# Fitting a nanobody to arsenate reductase

A phenylalanine on a loop of bacterial arsenate reductase is the landmark of the site explored here. Around it lie two prolines, a short strand and several largely nonpolar helix residues. Our binder is a nanobody that meets this surface with its three binding loops (CDR1, CDR2 and CDR3) and part of its framework.

Target sequence: MTCGKTREFLAQKGITAKTIIDARKERFGAEAALKLTEEVSEVIAAKGKKVVRFNLAKDKPSRDDLLAVLMGPSGNLRAPTLRKGKKLLVGFEPTAYAEVLG

Starting nanobody: EVQLVESGGGLVKPGGSLRLSCAASGFTISDYISFWFRQAPGKEREFVSAINSGGRTKYADSVKGRFTISRDNAKNSLYLQMNSLRAEDTAVYYCVTLIAEGLLNNPYWGQGTLVTVSS

Computed backbone of the complex, before any changes:
């Protein structure tokens, strides 16, 4: 089992093909997903046909609240996940993506 | 090297049709979610359509029923069939794919192809 160096996983640009993901699924699981939220101010998650938004400073979601929107049934971070500035988009929802990529 | 190259844009009269293509190289397009976005002169970029890895599609309300996104996995290509074109569809159209790199999915953009709808 590999101790995670998750800073490399948060690289947004540069397409560093050397990003190591030898850590297994539990390293990409809950703890890795929660670390992504530490660098953003807002989490925007697709949940079915709806969007769940957390303003992290205002809403102060619990660990369980965050995991409920970050994690898929397999215990892995839901895909796609995109970071743009201080926003983290989890799962696909067209309105949220239009807002962030537009 | 990851590349997305759009083609098929041009001048068309209102009511006409065009089919845009996006050839992907350096990755397998069917592994990821892809989009068409467009940008009219002087306006912000706007969402047009998406197709996820499972083939489920979504459309902006302004294009529903007129545009169809599709993928040809053998040709590693994304398409946008545009029917019943209107002047307001005039824009540069961009192909975008979110490619997984570690935990994050990063957007890769093509160069765009111009569609002009004019009498």
């Amino acid at each position: 089992m590999t101790c995670g160096k998750t800073r490399e996983f948060l690289a947004q640009k540069g397409i560093t093909a050397k990003t190591i993901i030898d850590a297994r699924k539990e390293r990409f699981g809950a703890e890795a997903a929660l670390k992504l939220t530490e660098e953003v101010s807002e989490v925007i998650a697709a949940k079915g046909k709806k969007v769940v938004r957390f303003n992290l400073a205002k809403d102060k979601p619990s660990r369980d609240d965050l995991l409920a929107v970050l994690m898929g049934p397999s215990g892995n971070l839901r895909a796609p996940t995109l970071r743009k500035g201080k926003k983290l988009l989890v799962g696909f929802e067209p309105t949220a993506y239009a807002e962030v990529l537009g | 090297e990851v590349q997305l190259v759009e083609s098929g844009g041009g001048l068309v009269k209102p009511g006409g049709s065009l089919r845009l293509s996006c050839a992907a190289s350096g990755f397998t397009i069917s592994d990821y979610i892809s989009f068409w976005f467009r940008q009219a002169p002087g306006k912000e970029r706007e969402f047009v359509s998406a197709i996820n890895s499972g083939g489920r599609t979504k459309y902006a309300d302004s294009v529903k029923g007129r545009f169809t996104i599709s993928r040809d996995n053998a040709k590693n290509s994304l398409y946008l069939q545009m029917n019943s074109l209107r002047a307001e569809d005039t824009a540069v159209y961009y192909c975008v794919t979110l490619i997984a790199e570690g935990l994050l999915n990063n957007p890769y953009w093509g160069q765009g192809t111009l569609v002009t709808v004019s009498s």

All structures and outcomes here are computed predictions, and none has been measured. Residues are numbered sequentially along each chain, with no antibody numbering scheme. Each step makes one mutation in the running best, which at first is the starting nanobody.

## 1. Serine in place of Gly102

True or false: serine in place of the binder's Gly102, in CDR3, favors binding?

Prediction: False; it disfavors binding.

Gly102 only grazes the target's Phe28, and with serine the nanobody has no reliable placement. The contacts don't explain this, though the loop may need a backbone shape that glycine adopts more easily. Gly102 stays.

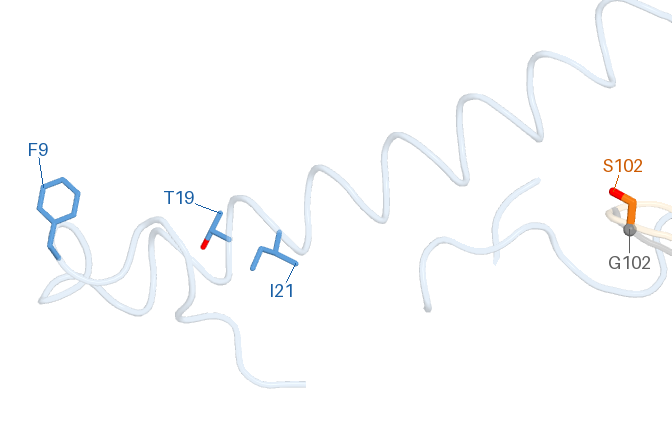
Serine (orange) in place of Gly102 (gray), with the target's Phe9, Thr19 and Ile21 (blue). Only one of the repeated predictions is pictured each time, with dashes for its possible hydrogen bonds; a bond that most other predictions lack is treated as absent in the text.

## 2. Tyrosine in place of Leu98

Which way does binding move with tyrosine in place of Leu98, in CDR3?

Prediction: Steeply downward.

Leucine rests against the target's Pro80 and Tyr97, whereas the tyrosine variant finds no dependable pose. A long, rigid ring with a polar tip probably fits this nonpolar spot badly. We keep leucine.

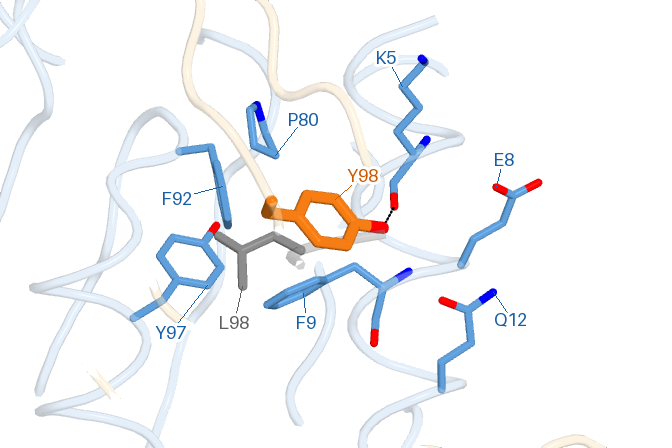
Tyrosine in place of Leu98, with target residues including Pro80, Phe92 and Tyr97.

## 3. Histidine in place of Asn105

Does histidine in place of Asn105, in CDR3, make a better binder?

Prediction: No, a comparable one.

Asn105 touches the target's Pro80 and hydrogen-bonds to the backbone of Thr81 through both its own backbone and its side chain. Histidine, also polar, reproduces this arrangement, which may be why little changes. Asparagine remains.

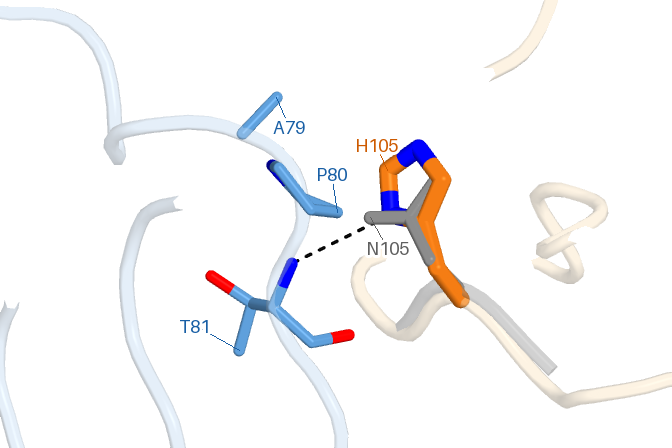
Histidine in place of Asn105, with the target's Ala79, Pro80 and Thr81.

## 4. Methionine in place of Asn105

Does methionine in place of the same Asn105 cost us any binding?

Prediction: Yes, a great deal is lost.

Where asparagine holds the target's Pro80 and Thr81, methionine leaves the whole pose uncertain. Its long, flexible side chain may be hard to accommodate so close to the target's strand. The mutation is dropped.

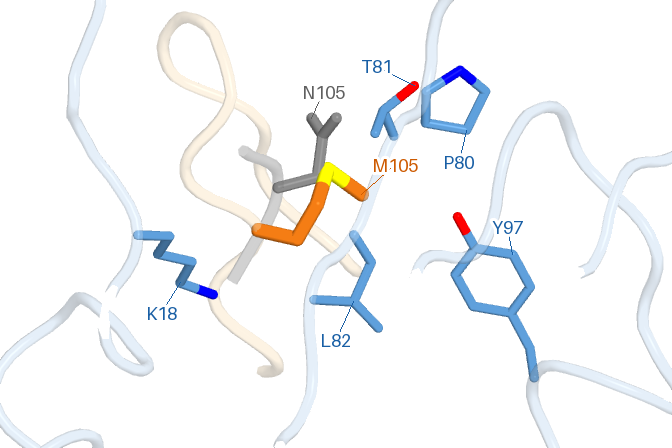
Methionine in place of Asn105, with target residues including Pro80, Thr81 and Leu82.

## 5. Leucine in place of Tyr108

How does leucine in place of Tyr108, in CDR3, alter the interaction?

Prediction: Its strength is essentially unaltered.

Neither residue makes lasting contact with the target. The pose does shift: the binder's Asp31 gains a salt bridge to the target's Arg24, and the binder's Ile99 meets the target's Ile20. These new contacts bring no net advantage, so Tyr108 stays.

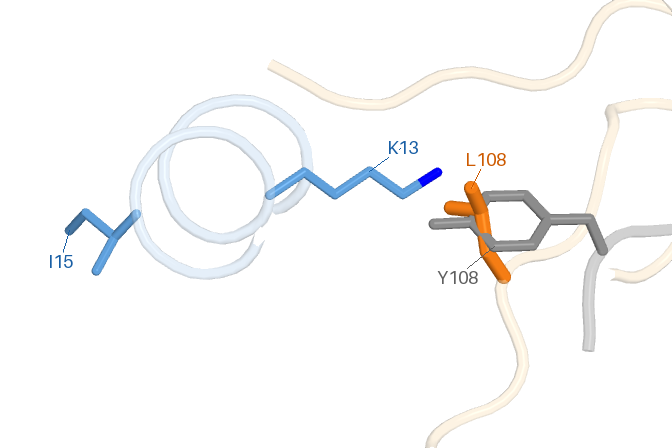
Leucine in place of Tyr108, with the target's Lys13 and Ile15.

## 6. Leucine in place of Phe35

True or false: leucine in place of Phe35, in CDR1, favors binding?

Prediction: True.

Phenylalanine touches the target's Phe92 and Tyr97. Leucine reaches only Phe92, and the binder's Pro107 also loses the target's Leu101. The contacts alone don't explain the gain, but a smaller nonpolar side chain may relieve crowding. Leu35 joins the running best.

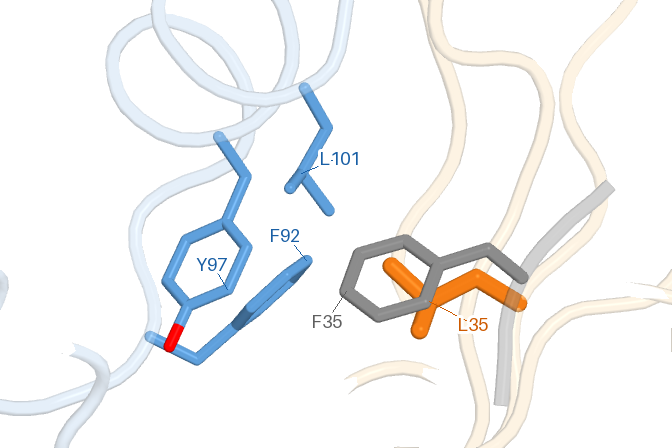
Leucine in place of Phe35, with the target's Phe92, Tyr97 and Leu101.

## 7. Tyrosine in place of Ala50

Which way does binding move with tyrosine in place of Ala50, in CDR2?

Prediction: Downward.

Both residues touch the target's Phe92, but with tyrosine the binder's Ile33 loses that ring and its Lys58 loses the target's Pro94. The added bulk seems to push its neighbors off the target. We keep alanine.

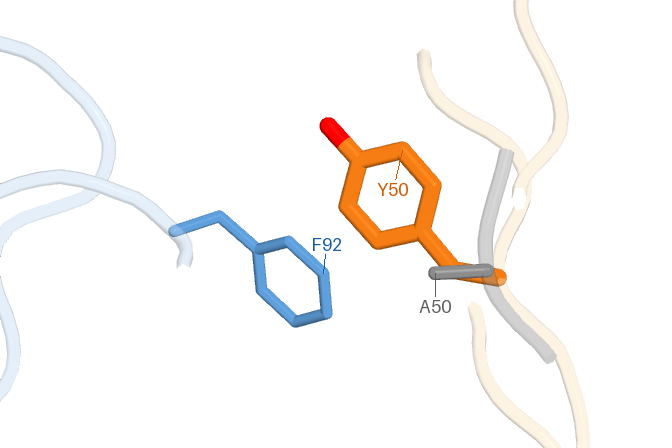
Tyrosine in place of Ala50, with the target's Phe92.

## 8. Phenylalanine in place of Lys58

Does phenylalanine in place of Lys58, in CDR2, make a better binder?

Prediction: Yes, a far better one.

In the running best, lysine lies against the target's Phe92 and Pro94 and hydrogen-bonds to the Phe92 backbone. Phenylalanine gives up the bond but keeps both packing partners. Elsewhere, the binder's Phe47 and Pro107 pick up the target's Ala98 and Leu101, respectively.

Aromatic rings pack well against proline and other rings, and they avoid the cost of partly burying a charge, which plausibly outweighs the lost bond. Phe58 is carried forward.

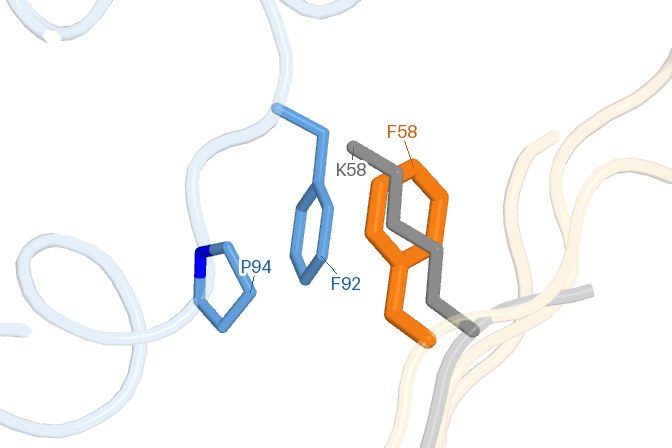
Phenylalanine in place of Lys58, with the target's Phe92 and Pro94.

## 9. Phenylalanine in place of Leu103

Does phenylalanine in place of Leu103, in CDR3, cost us any binding?

Prediction: Yes, binding weakens.

Leucine sits against Ala32 and Leu36 on a target helix. Phenylalanine keeps Ala32 but trades Leu36 for the target's Phe28, suggesting that a branched side chain fits this helix better than a flat ring. Leu103 stays.

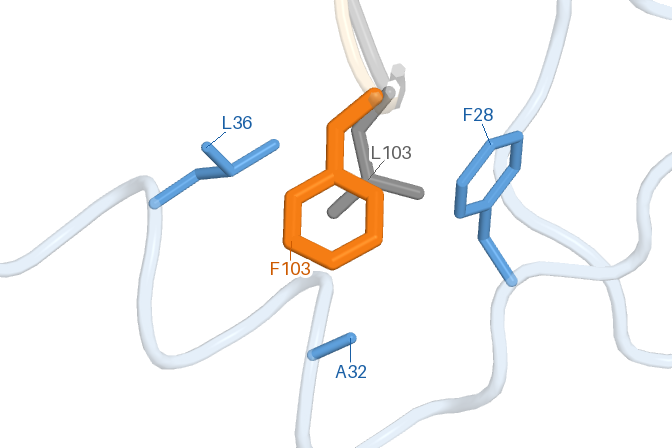
Phenylalanine in place of Leu103, with the old binder laid onto the new pose and the target's Phe28, Ala32 and Leu36 shown.

## 10. Valine in place of Asn105

How does valine in place of Asn105, in CDR3, alter the interaction?

Prediction: Its strength stays about the same.

Valine keeps the target's Pro80 and the backbone pairing with Thr81, and exchanges the side-chain hydrogen bond for contact with Leu82. Meanwhile the binder's Phe47, Leu98 and Leu104 lose the target's Phe92, Pro80 and Arg83, respectively. The new packing may offset these losses, and the side-chain bond appears dispensable. Asparagine is retained.

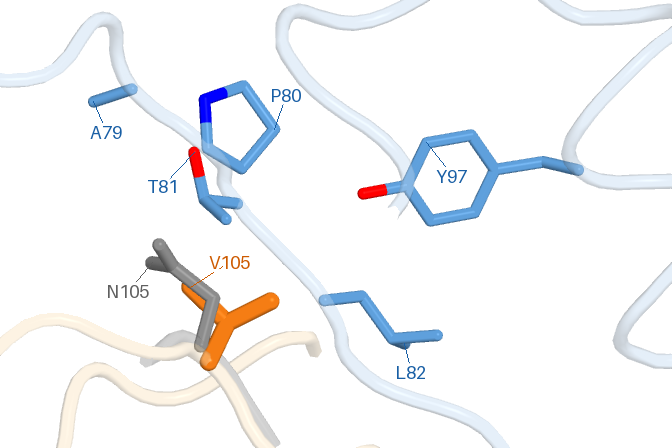
Valine in place of Asn105, with target residues including Pro80, Thr81 and Leu82.

## 11. Leucine in place of Ile33

True or false: leucine in place of Ile33, in CDR1, favors binding?

Prediction: False; binding is essentially unaffected.

Both isomers touch the target's Pro80 and Phe92, while the binder's Leu98 switches from Pro80 to the target's Leu82. Equal size and similar chemistry probably make this an even trade. The running best is unchanged.

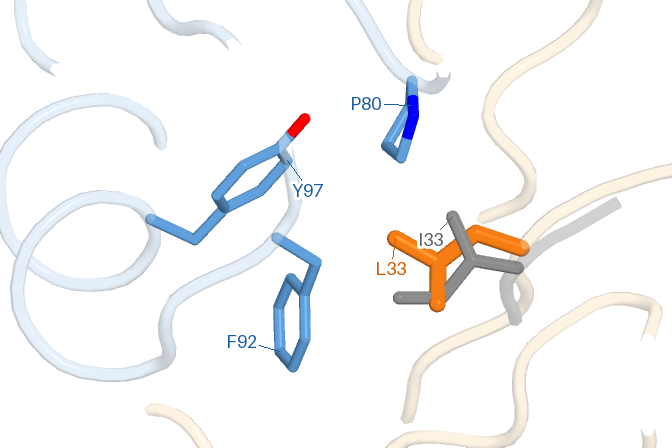
Leucine in place of Ile33, with the target's Pro80, Phe92 and Tyr97.

## 12. Tyrosine in place of Leu35

Which way does binding move with tyrosine in place of Leu35, in CDR1?

Prediction: Sharply downward.

Leucine nestles against the target's Phe92, but the tyrosine variant cannot be placed with confidence. Since leucine also beats phenylalanine here, space is probably tight, and a hydroxyl on the ring would add both length and polarity. Leu35 stays.

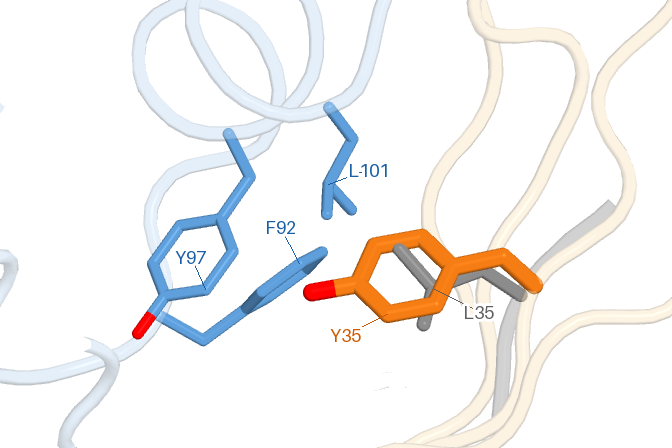
Tyrosine in place of Leu35, with the target's Phe92, Tyr97 and Leu101.

## 13. Tryptophan in place of Ala50

Does tryptophan in place of Ala50, in CDR2, make a better binder?

Prediction: No, a far worse one.

Tryptophan keeps alanine's contact with the target's Phe92 and adds Pro94, but the binder's Phe47 and Phe58 both lose Phe92. As with tyrosine, a large ring here seems to take space that its neighbors use better. Alanine remains.

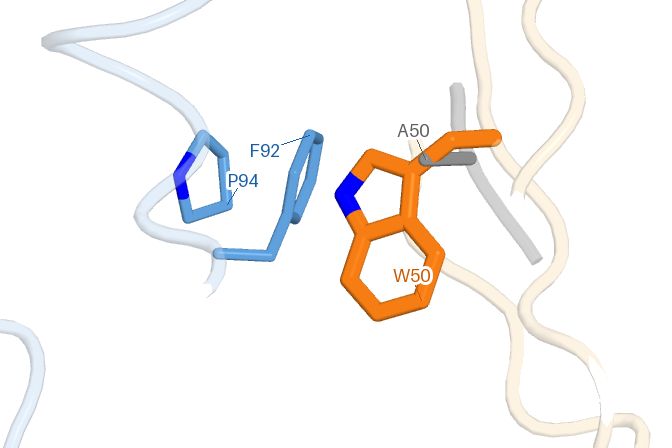
Tryptophan in place of Ala50, with the target's Phe92 and Pro94.

## 14. Phenylalanine in place of Leu98

Does phenylalanine in place of Leu98, in CDR3, cost us any binding?

Prediction: Yes, and the loss is large.

The ring keeps the target's Tyr97 but leaves Pro80 for Leu82 and Leu101, while the binder's Pro107 and Trp109 both lose Leu101. With tyrosine also faring badly, ring bulk looks like the shared problem. We keep Leu98.

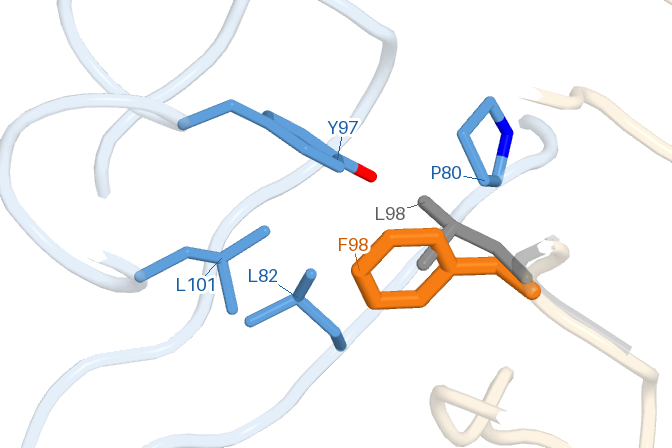
Phenylalanine in place of Leu98, with the target's Pro80, Leu82, Tyr97 and Leu101.

## 15. Valine in place of Ile33

How does valine in place of Ile33, in CDR1, alter the interaction?

Prediction: The interaction is enhanced.

Valine, one carbon smaller, still touches the target's Pro80 and Phe92, although the binder's Phe47 loses Phe92. No new contact accounts for the gain; valine may simply fit more easily than isoleucine or leucine. Val33 enters the running best.

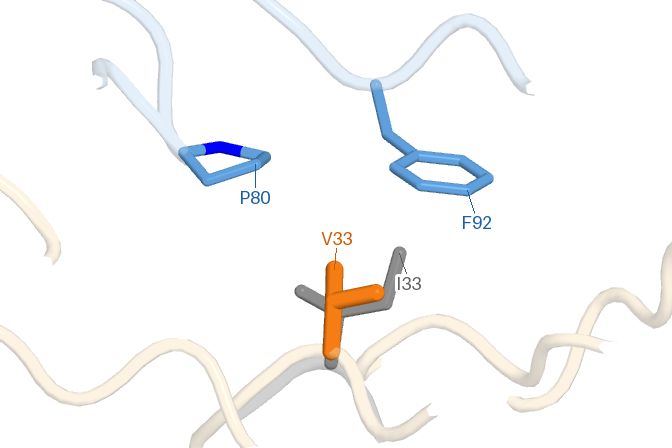
Valine in place of Ile33, with the target's Pro80 and Phe92.

## 16. Arginine in place of Asn105

True or false: arginine in place of Asn105, in CDR3, favors binding?

Prediction: False; it strongly disfavors binding.

Arginine keeps the target's Pro80 and the backbone pairing with Thr81, but the side-chain hydrogen bond disappears and the binder's Leu104 loses the target's Arg83. The valine variant tolerates both losses, so a likelier cause is length, as with methionine, perhaps compounded by positive charge. Asn105 stays.

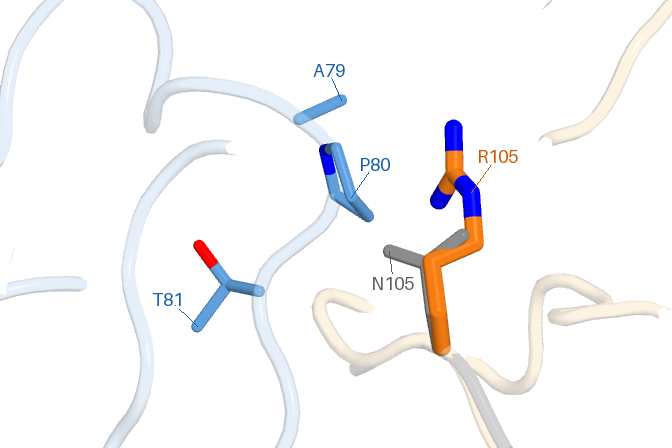
Arginine in place of Asn105, with the target's Ala79, Pro80 and Thr81.

## The resulting design

The overall best has valine in place of Ile33, leucine in place of Phe35 and phenylalanine in place of Lys58. It is predicted to bind far better than the start, and its interface is modelled with confidence.

Final nanobody: EVQLVESGGGLVKPGGSLRLSCAASGFTISDYVSLWFRQAPGKEREFVSAINSGGRTFYADSVKGRFTISRDNAKNSLYLQMNSLRAEDTAVYYCVTLIAEGLLNNPYWGQGTLVTVSS

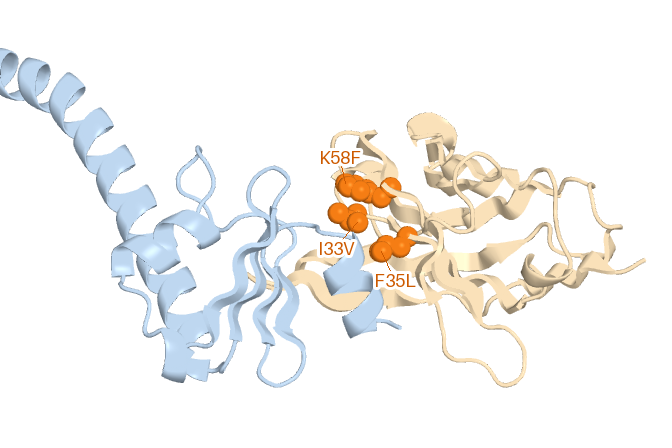
The final complex, with the target pale blue, the binder pale orange and the side chains that differ from the start as orange spheres.

## What this target wants

The predictions favor a snug, nonpolar collar around the target's Phe92. On the binder, that means modest side chains at Val33, Leu35 and Ala50, and an aromatic ring at position 58 that also covers the target's Pro94.

In CDR3, they favor leucine at 98 against the target's Pro80 and Tyr97, leucine at 103 against its Ala32 and Leu36, and glycine over serine at 102. Position 105 pairs with the backbone of the target's Thr81 and accepts asparagine, histidine or valine. The framework's Phe37, Arg45, Phe47 and Trp109 cover the target's last helix, though no step tests them.

The choices to avoid, by these predictions, are aromatic rings at binder positions 35, 50, 98 and 103, and long, flexible side chains at 105. On this surface, a side chain that leaves its neighbors room tends to fare better than one that reaches more of the target itself.